Engineer: This site puts hydrophobic side chains next to acidic ones, across both strands and helices. How does a binder cover the greasy parts without leaving charged and polar groups buried and unpaired?

Analyst: That is the problem posed by our target, a HicB-like antitoxin domain-containing protein from the Parcubacteria group. Every structure and outcome here is computed, with nothing measured in a lab.

Engineer: The target sequence is: MPQIKLKTEFFEEDGQIIGIAPEINVGSSGRDIVDAQRSLKEAIELWIEGCIEMGTLEQVLDEDGFSRKADGDWVHRQALSHQTATFSLPDLAVMA

The starting design, a 75-residue minibinder, is: SRRIYRTFAEVARAAERAVEEVERALRESGEEITRASAFRIAQRLADEQGFADELLRNFFYEEVLGGLVRIAEAQ

The two are predicted to dock like this:
Amino acid sequence: MPQIKLKTEFFEEDGQIIGIAPEINVGSSGRDIVDAQRSLKEAIELWIEGCIEMGTLEQVLDEDGFSRKADGDWVHRQALSHQTATFSLPDLAVMA
Amino acid sequence: SRRIYRTFAEVARAAERAVEEVERALRESGEEITRASAFRIAQRLADEQGFADELLRNFFYEEVLGGLVRIAEAQ
Repeated sequence: MPQIKLKTEFFEEDGQIIGIAPEINVGSSGRDIVDAQRSLKEAIELWIEGCIEMGTLEQVLDEDGFSRKADGDWVHRQALSHQTATFSLPDLAVMA
Repeated sequence: SRRIYRTFAEVARAAERAVEEVERALRESGEEITRASAFRIAQRLADEQGFADELLRNFFYEEVLGGLVRIAEAQ
């Protein structure tokens, strides 16, 4: 059975834990990290189910930057580097 | 006019309200939903919100879908 590996990110917002799978733009929330993990897993599974029912799973994964490997698994394109850069912004409070 | 949401928590609360409204409407009409119709209803509700941000739109959609699937499974 082919598999897909997805990055998941979690952060606190307004007393909740938000979970995101940024590669496919799916998110969910929970009362704590464990609940958010469960909720995000459910959301991802439903997203896959919806894509399969529409016959669009391969197209959407391709558009999201995934390529199918010879073993049938899907792999997201890998970044050559991750870099941070700083840019100046105007002081918006002074400009108001 | 389009609803503008700024945080995931705000969207989660909007999704909860949307699910509650569907549940109320089903009780009043006596109608039931299926797992398949939950997908269509969640898509329609997400489109009606008019999100500018795709991540927030998909977040709303998945939160509503999860709630509607739970309703369908409880029927």

It is our first lead, and each step mutates the current lead. Step one combines Thr7Val and Glu54Asp. Binder Thr7 rests on target Glu13, while Glu54 only grazes target Asn25. Would you expect the pair to destabilise the complex?

Analyst: Yes, it is likely destabilised severely, with no reliable binding pose predicted. Thr7 sits just before helix 1, where its hydroxyl might cap the helix as valine cannot, but either mutation could be responsible.

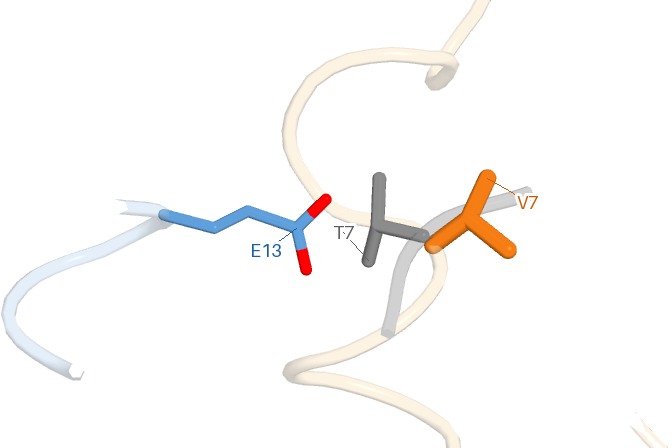
Thr7Val beside target Glu13, with the old side chain gray, the new one orange and target residues blue. Dashes in these pictures mark polar contacts in a single prediction; the description keeps to bonds found in a majority of the models.

Engineer: Gly66, in binder helix 3, hardly reaches target Glu42 and Leu46. Is Gly66Arg worse at binding than the current lead?

Analyst: No, it is predicted to be far better, and becomes the lead. Arginine hydrogen-bonds to target Ser28 and Ser39, packs against Ser39, Glu42 and Leu46, and forms a salt bridge with Glu42. It probably fills a vacant polar space, while also suiting a helix better than glycine.

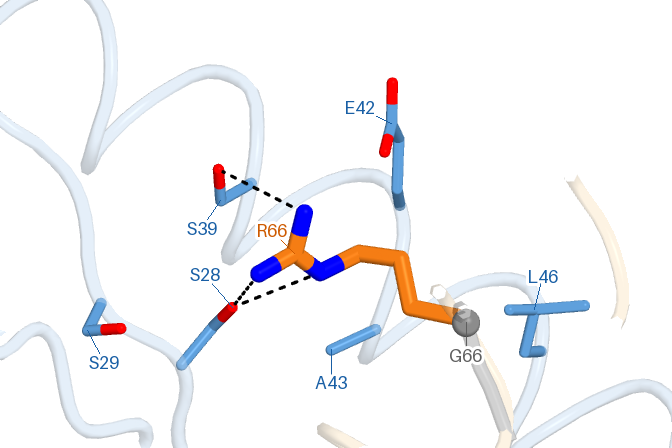
Gly66Arg among target Ser28, Ser39, Glu42 and Leu46.

Engineer: Binder Phe8 lies on target Phe11, Ile18 and Ile20, its backbone bonded to Glu13. Arg70 pairs with target Glu42. What happens with Phe8Ile and Arg70Leu?

Analyst: Predicted binding gets much weaker, and no dependable pose emerges. Losing the broad ring, the salt bridge or both could account for that.

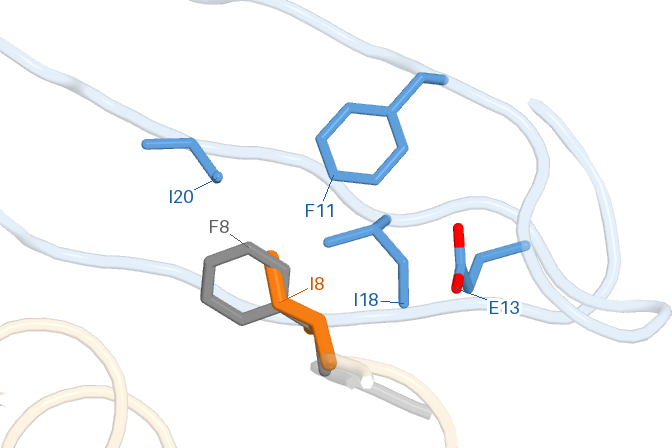
Phe8Ile with target Phe11, Glu13, Ile18 and Ile20.

Engineer: Ala72, late in helix 3, has no consistent target contact. Does Ala72Lys leave binding intact?

Analyst: No, it is predicted to impair binding badly, leaving the pose uncertain. The contacts don't explain this; lysine might disturb the binder's own fold.

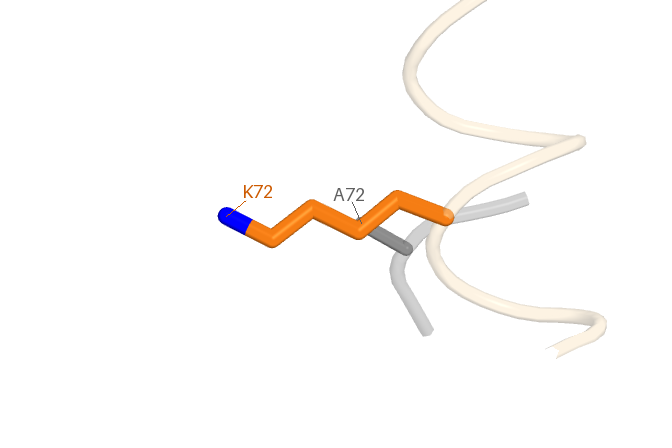
Ala72Lys, with no target residue near enough to draw.

Engineer: Thr7Lys alone replaces the threonine resting on target Glu13. Better, worse or a tie?

Analyst: Worse, by prediction. Lysine still lies against Glu13, but no salt bridge appears despite their opposite charges. A lost helix cap is a possible cause.

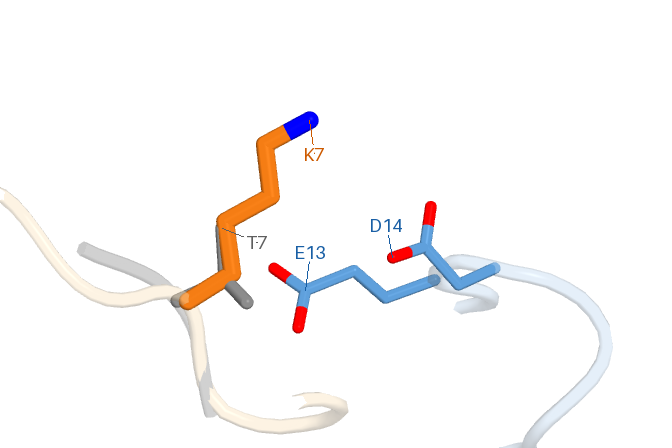
Thr7Lys near target Glu13 and Asp14.

Engineer: Next come Glu21Ser and Phe39Arg. Binder Glu21 has no regular target contact; Phe39, in helix 2, covers target Leu46, Glu49 and Gly50. Would you expect destabilisation?

Analyst: No, the complex is likely stabilised, and both mutations enter the lead. Arg39 forms salt bridges with target Glu49 and Glu53 and bonds to Leu46's backbone, although Arg66 loses its salt bridge. A cation plausibly suits this acidic helix face better than a ring does. Ser21 stays off the interface, but an indirect contribution remains possible.

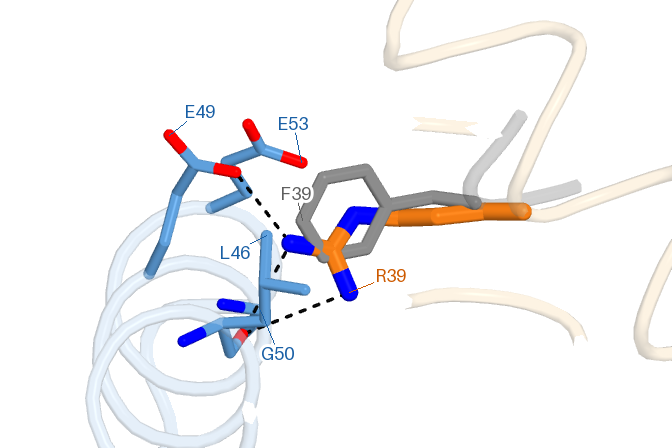
Phe39Arg facing target Leu46, Glu49, Gly50 and Glu53.

Engineer: In helix 3, Glu62 touches target Val26 and bonds to Gly27's backbone, while Val69 meets target Leu46. Is the variant with Glu62Ile and Val69Trp a worse binder?

Analyst: Yes, it is predicted to be worse. Trp69 still meets Leu46, but Ile62 turns to target Ala43 and Leu46 and cannot make the Gly27 bond. Binder Phe8 also slips off Ile20. The lost polar anchor or the added bulk may shift the fit.

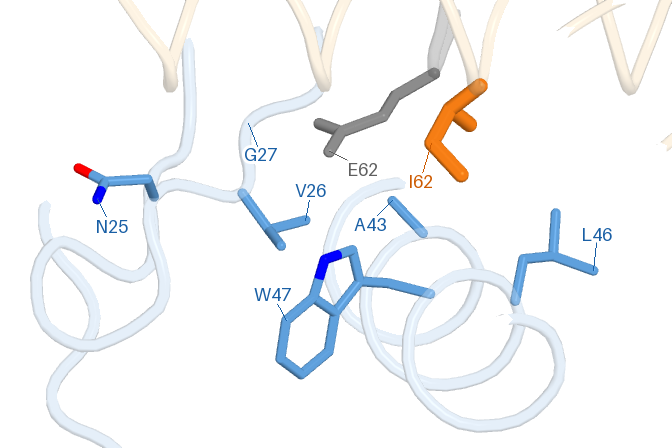
Glu62Ile among target Val26, Gly27, Ala43 and Leu46.

Engineer: Phe8 covers that hydrophobic strand patch, and binder Glu63 hydrogen-bonds to target Ser28 and Ser29. What happens with Phe8Leu and Glu63Asp?

Analyst: Modelled binding gets much weaker. Leu8 touches only Ile18 and loses the backbone bond to Glu13; Asp63 keeps Ser28 but loses Ser29. Both replacements seem to lack the necessary reach.

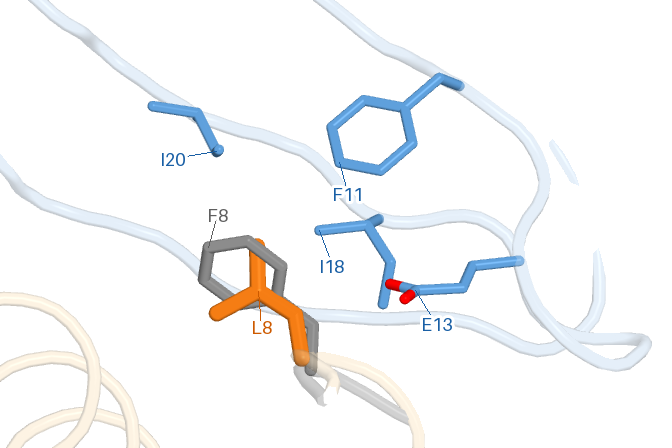
Phe8Leu with target Phe11, Glu13, Ile18 and Ile20.

Engineer: Arg66 now bonds to target Ser28 and Ser39 and lies against Glu42. Does Arg66Glu leave binding intact?

Analyst: No, the predicted damage is large, and no credible pose is found. A carboxylate here would probably repel Glu42, and it cannot donate hydrogen bonds as arginine does.

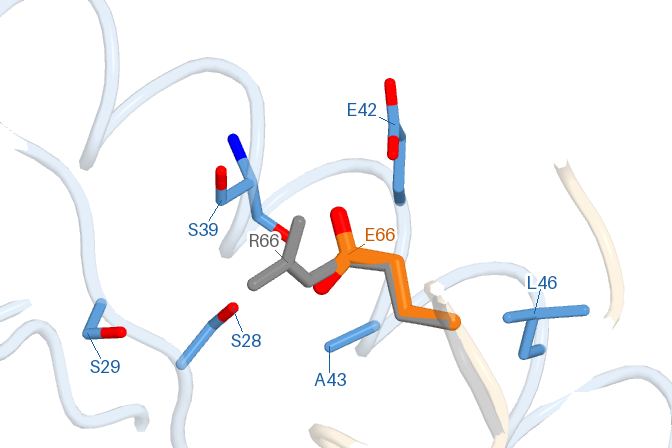
Arg66Glu laid onto the earlier design's pose, near target Ser28, Ser39 and Glu42.

Engineer: Consider Phe8Tyr, on target Phe11, Ile18 and Ile20, with Glu62Asp, at target Val26 and Gly27. Better, worse or a tie?

Analyst: Better, in the prediction, so both carry forward. Each keeps its predecessor's contacts, while binder Thr7 regains Glu13 and Arg70 gains a bond to target Ser39. The shorter acid or the tyrosine may let the binder settle more snugly, but their effects aren't separable here.

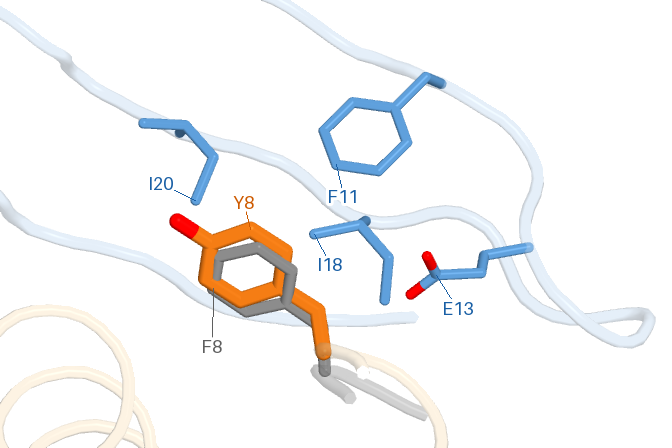
Phe8Tyr against target Phe11, Glu13, Ile18 and Ile20.

Engineer: Ala9, in helix 1, touches target Glu13 and bonds through its backbone to Glu13 and Gln16. Binder Asn58 skims target Asn25. Would Ala9Tyr with Asn58Ser destabilise the complex?

Analyst: Yes, likely by a wide margin. Ser58 bonds to Asn25's backbone, and Tyr9 spreads over Glu13, Asp14 and Gln16. However, the backbone bond to Gln16 disappears, as does binder Arg13's salt bridge with target Asp14. The ring may crowd this turn.

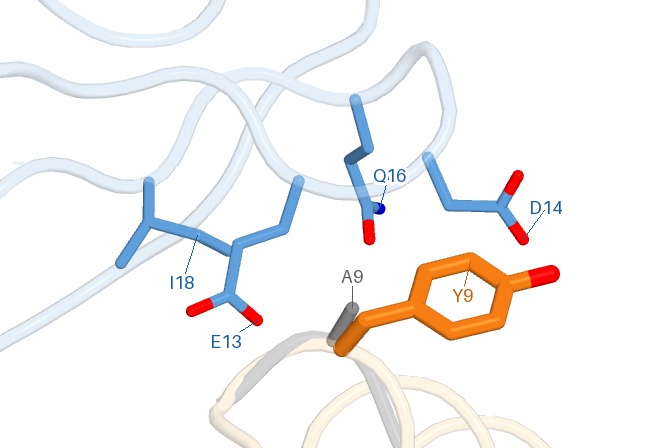
Ala9Tyr beside target Glu13, Asp14, Gln16 and Ile18.

Engineer: Thr7 and Ala9 both lean on target Glu13. Is the variant with Thr7Tyr and Ala9Val worse than the current lead?

Analyst: Yes, its predicted binding is far worse. Tyr7 scarcely meets Glu13. Val9 touches Glu13 and Ile18 but loses alanine's backbone bonds, suggesting that the start of the helix no longer seats closely.

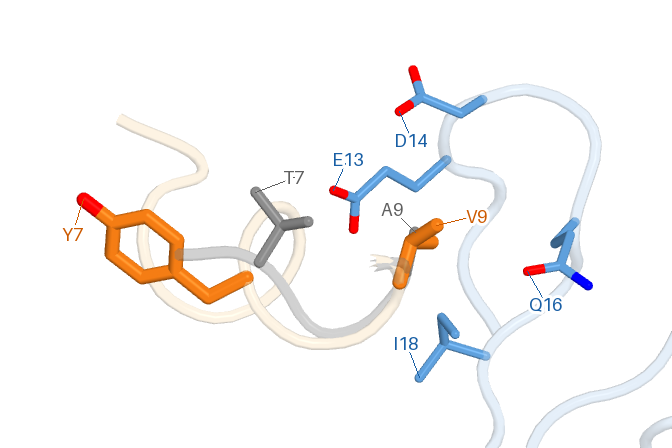
Ala9Val and Thr7Tyr near target Glu13, Asp14, Gln16 and Ile18.

Engineer: Binder Phe59 lies across target Ile18, Ile20, Gly27 and Ser28, and Arg66 bridges Ser28 and Ser39. What happens with Phe59Tyr and Arg66Gln?

Analyst: Binding is expected to weaken. Tyr59 adds a bond to Ser28's backbone, and Gln66 bonds to Ser28, Ser39 and Glu42. Yet binder Glu63 loses a bond to Ser28, Leu65 leaves Leu46, and Arg70 nears the like-charged target Arg38. The new bonds may come at their neighbours' expense, and removing the positive charge may also cost something.

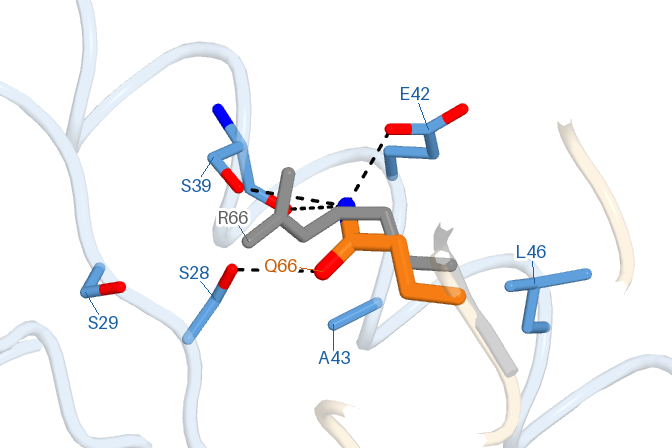
Arg66Gln among target Ser28, Ser39, Glu42 and Leu46.

Engineer: Arg35, in binder helix 2, pairs with target Glu49, and Asn58 brushes Asn25. Do Arg35Ile and Asn58Ala leave binding intact?

Analyst: Yes, predicted binding is essentially untouched, and the lead stays. Ala58 remains marginal and Ile35 loses contact. That salt bridge may be dispensable because Arg39 also engages Glu49.

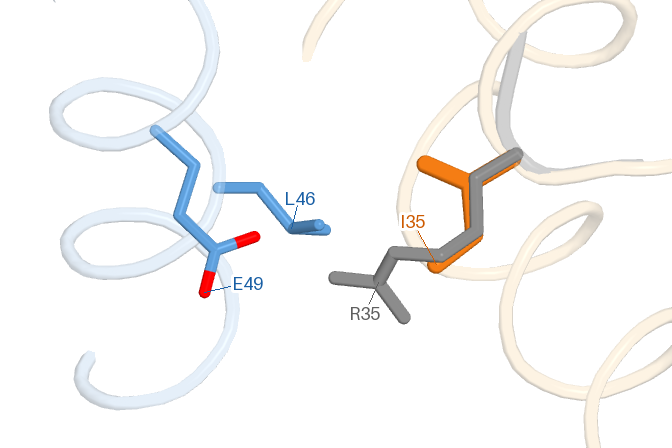
Arg35Ile near target Leu46 and Glu49.

Engineer: Tyr8 covers target Phe11, Ile18 and Ile20, while binder Leu55 just grazes Asn25. How would you tag Tyr8Phe with Leu55Met?

Analyst: A predicted tie, so neither is kept. Phe8 makes the same contacts and Met55 stays peripheral. The ring seems to matter more than its hydroxyl, which hints, without proof, that Asp62 drove the earlier gain.

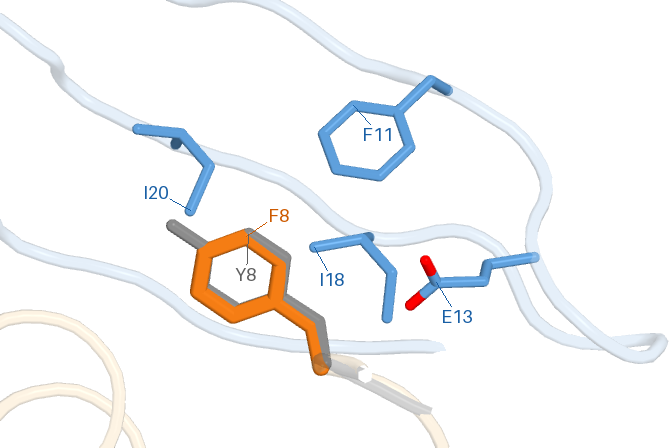
Tyr8Phe against target Phe11, Glu13, Ile18 and Ile20.

Engineer: Asn58 sits at the fringe by target Asn25, and Glu63 holds Ser28 and Ser29. Would you expect Asn58Arg with Glu63Gly to destabilise the complex?

Analyst: Yes, it is likely destabilised. Arg58 bonds to the backbone of target Ile24 and Asn25, but Gly63 loses hold of both serines. The new bonds apparently cannot compensate, and glycine may also loosen helix 3.

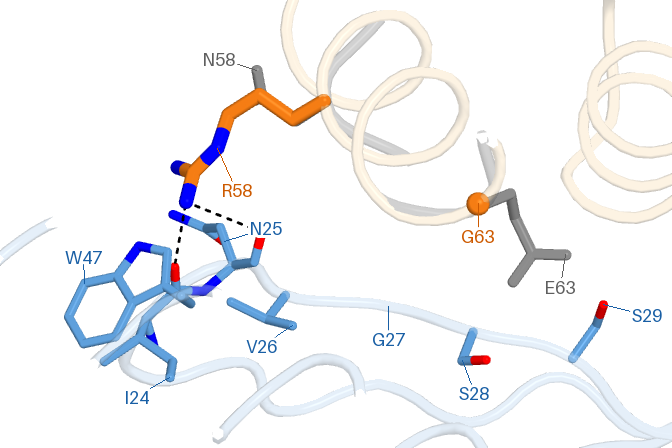
Asn58Arg and Glu63Gly along target Ile24, Asn25, Ser28 and Ser29.

Engineer: Thr7 rests on target Glu13, and binder Ala12 is only loosely near Gln16 and Ser29. Do Thr7Ser and Ala12Arg make a worse binder?

Analyst: Yes, worse according to the prediction. Arg12 bonds to Gln16 and touches Ser29, but Ala9 loses its own bond to Gln16, and Ser7 hardly reaches Glu13. Arginine may displace a useful interaction, or threonine's methyl may be missed.

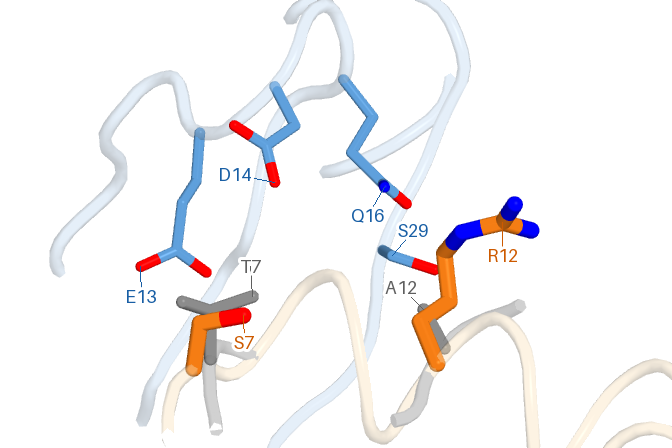
Ala12Arg and Thr7Ser near target Glu13, Asp14, Gln16 and Ser29.

Engineer: Ala9's backbone bonds to target Glu13 and Gln16. What happens with Ala9His alone?

Analyst: Computed binding gets much weaker. Histidine touches Glu13 and Asp14 and bonds to Gln16, but the backbone bond to Gln16 and binder Arg13's salt bridge both go, as with tyrosine. This single mutation supports the idea that position 9 has little room.

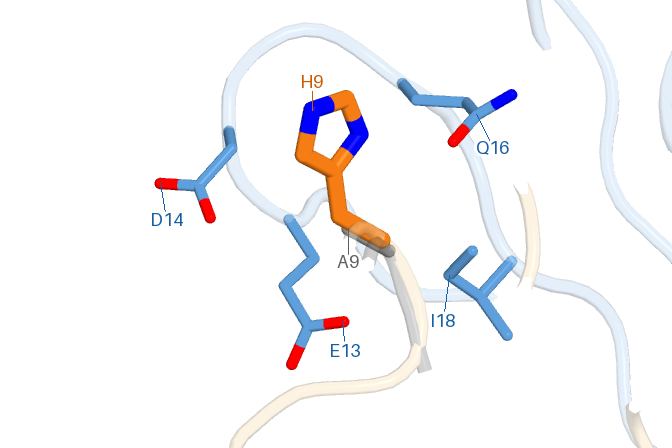
Ala9His beside target Glu13, Asp14, Gln16 and Ile18.

Engineer: Thr7Ala and Asn58Gly trim the residues at target Glu13 and near Asn25. Do they leave binding intact?

Analyst: No, they are predicted to impair it severely. Neither new residue holds a contact, and binder Tyr8 and Ala9 lose their backbone bonds to Glu13, though Tyr5 moves onto Phe11 and Glu13. Threonine may organise the start of helix 1, but glycine in helix 3 could share the blame.

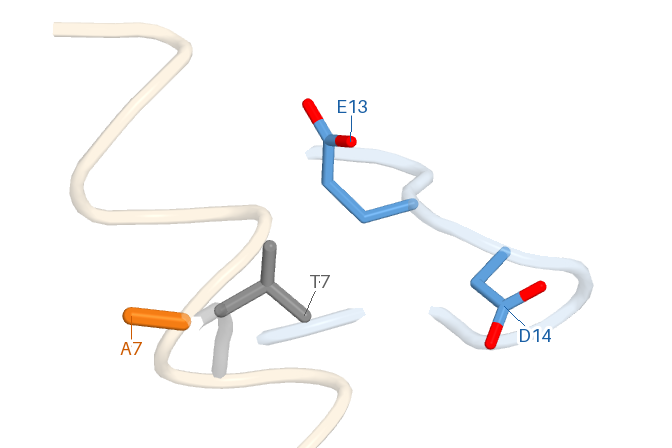
Thr7Ala near target Glu13 and Asp14.

Engineer: Which design comes out best overall?

Analyst: The lead from step ten, carrying Phe8Tyr, Glu21Ser, Phe39Arg, Glu62Asp and Gly66Arg. It is predicted to bind far better than the start, with a confidently modelled interface.

Its sequence is: SRRIYRTYAEVARAAERAVESVERALRESGEEITRASARRIAQRLADEQGFADELLRNFFYDEVLRGLVRIAEAQ

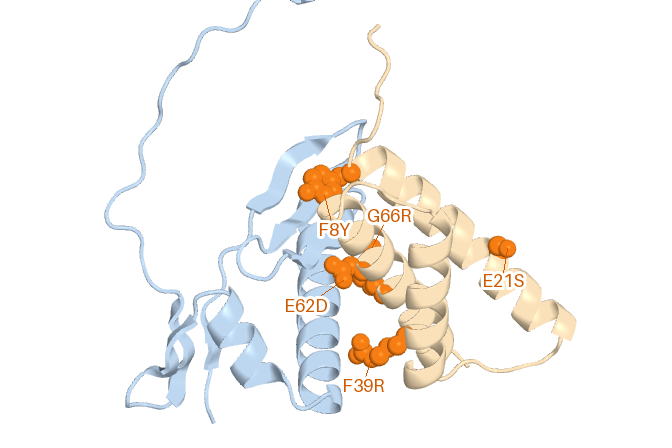
The final complex, with the target pale blue, the binder pale orange and side chains that differ from the start as orange spheres.

Engineer: So what does this target want from a binder?

Analyst: The predictions favor an aromatic ring at binder position 8 over target Phe11, Ile18 and Ile20, with Phe59 alongside. Around it, they favor Thr7 and a small Ala9, which appear to preserve the backbone bonds to target Glu13 and Gln16, and Arg13's pairing with Asp14.

Along the target's Gly27 to Ser29, they favor hydrogen-bond acceptors: aspartate at binder position 62 and the longer glutamate at 63. Facing the target's acidic helix, they favor arginine at 66 most clearly, then at 39, with Arg70 pairing with Glu42, and Leu65 and Val69 covering Leu46. Binder positions 35, 55 and 58 look more forgiving, though that evidence comes from paired mutations.

The predictions argue against bulk at 9, an acid at 66, lysine at 7 or 72, and probably aliphatic residues at 8. They also warn against new contacts that displace existing backbone hydrogen bonds.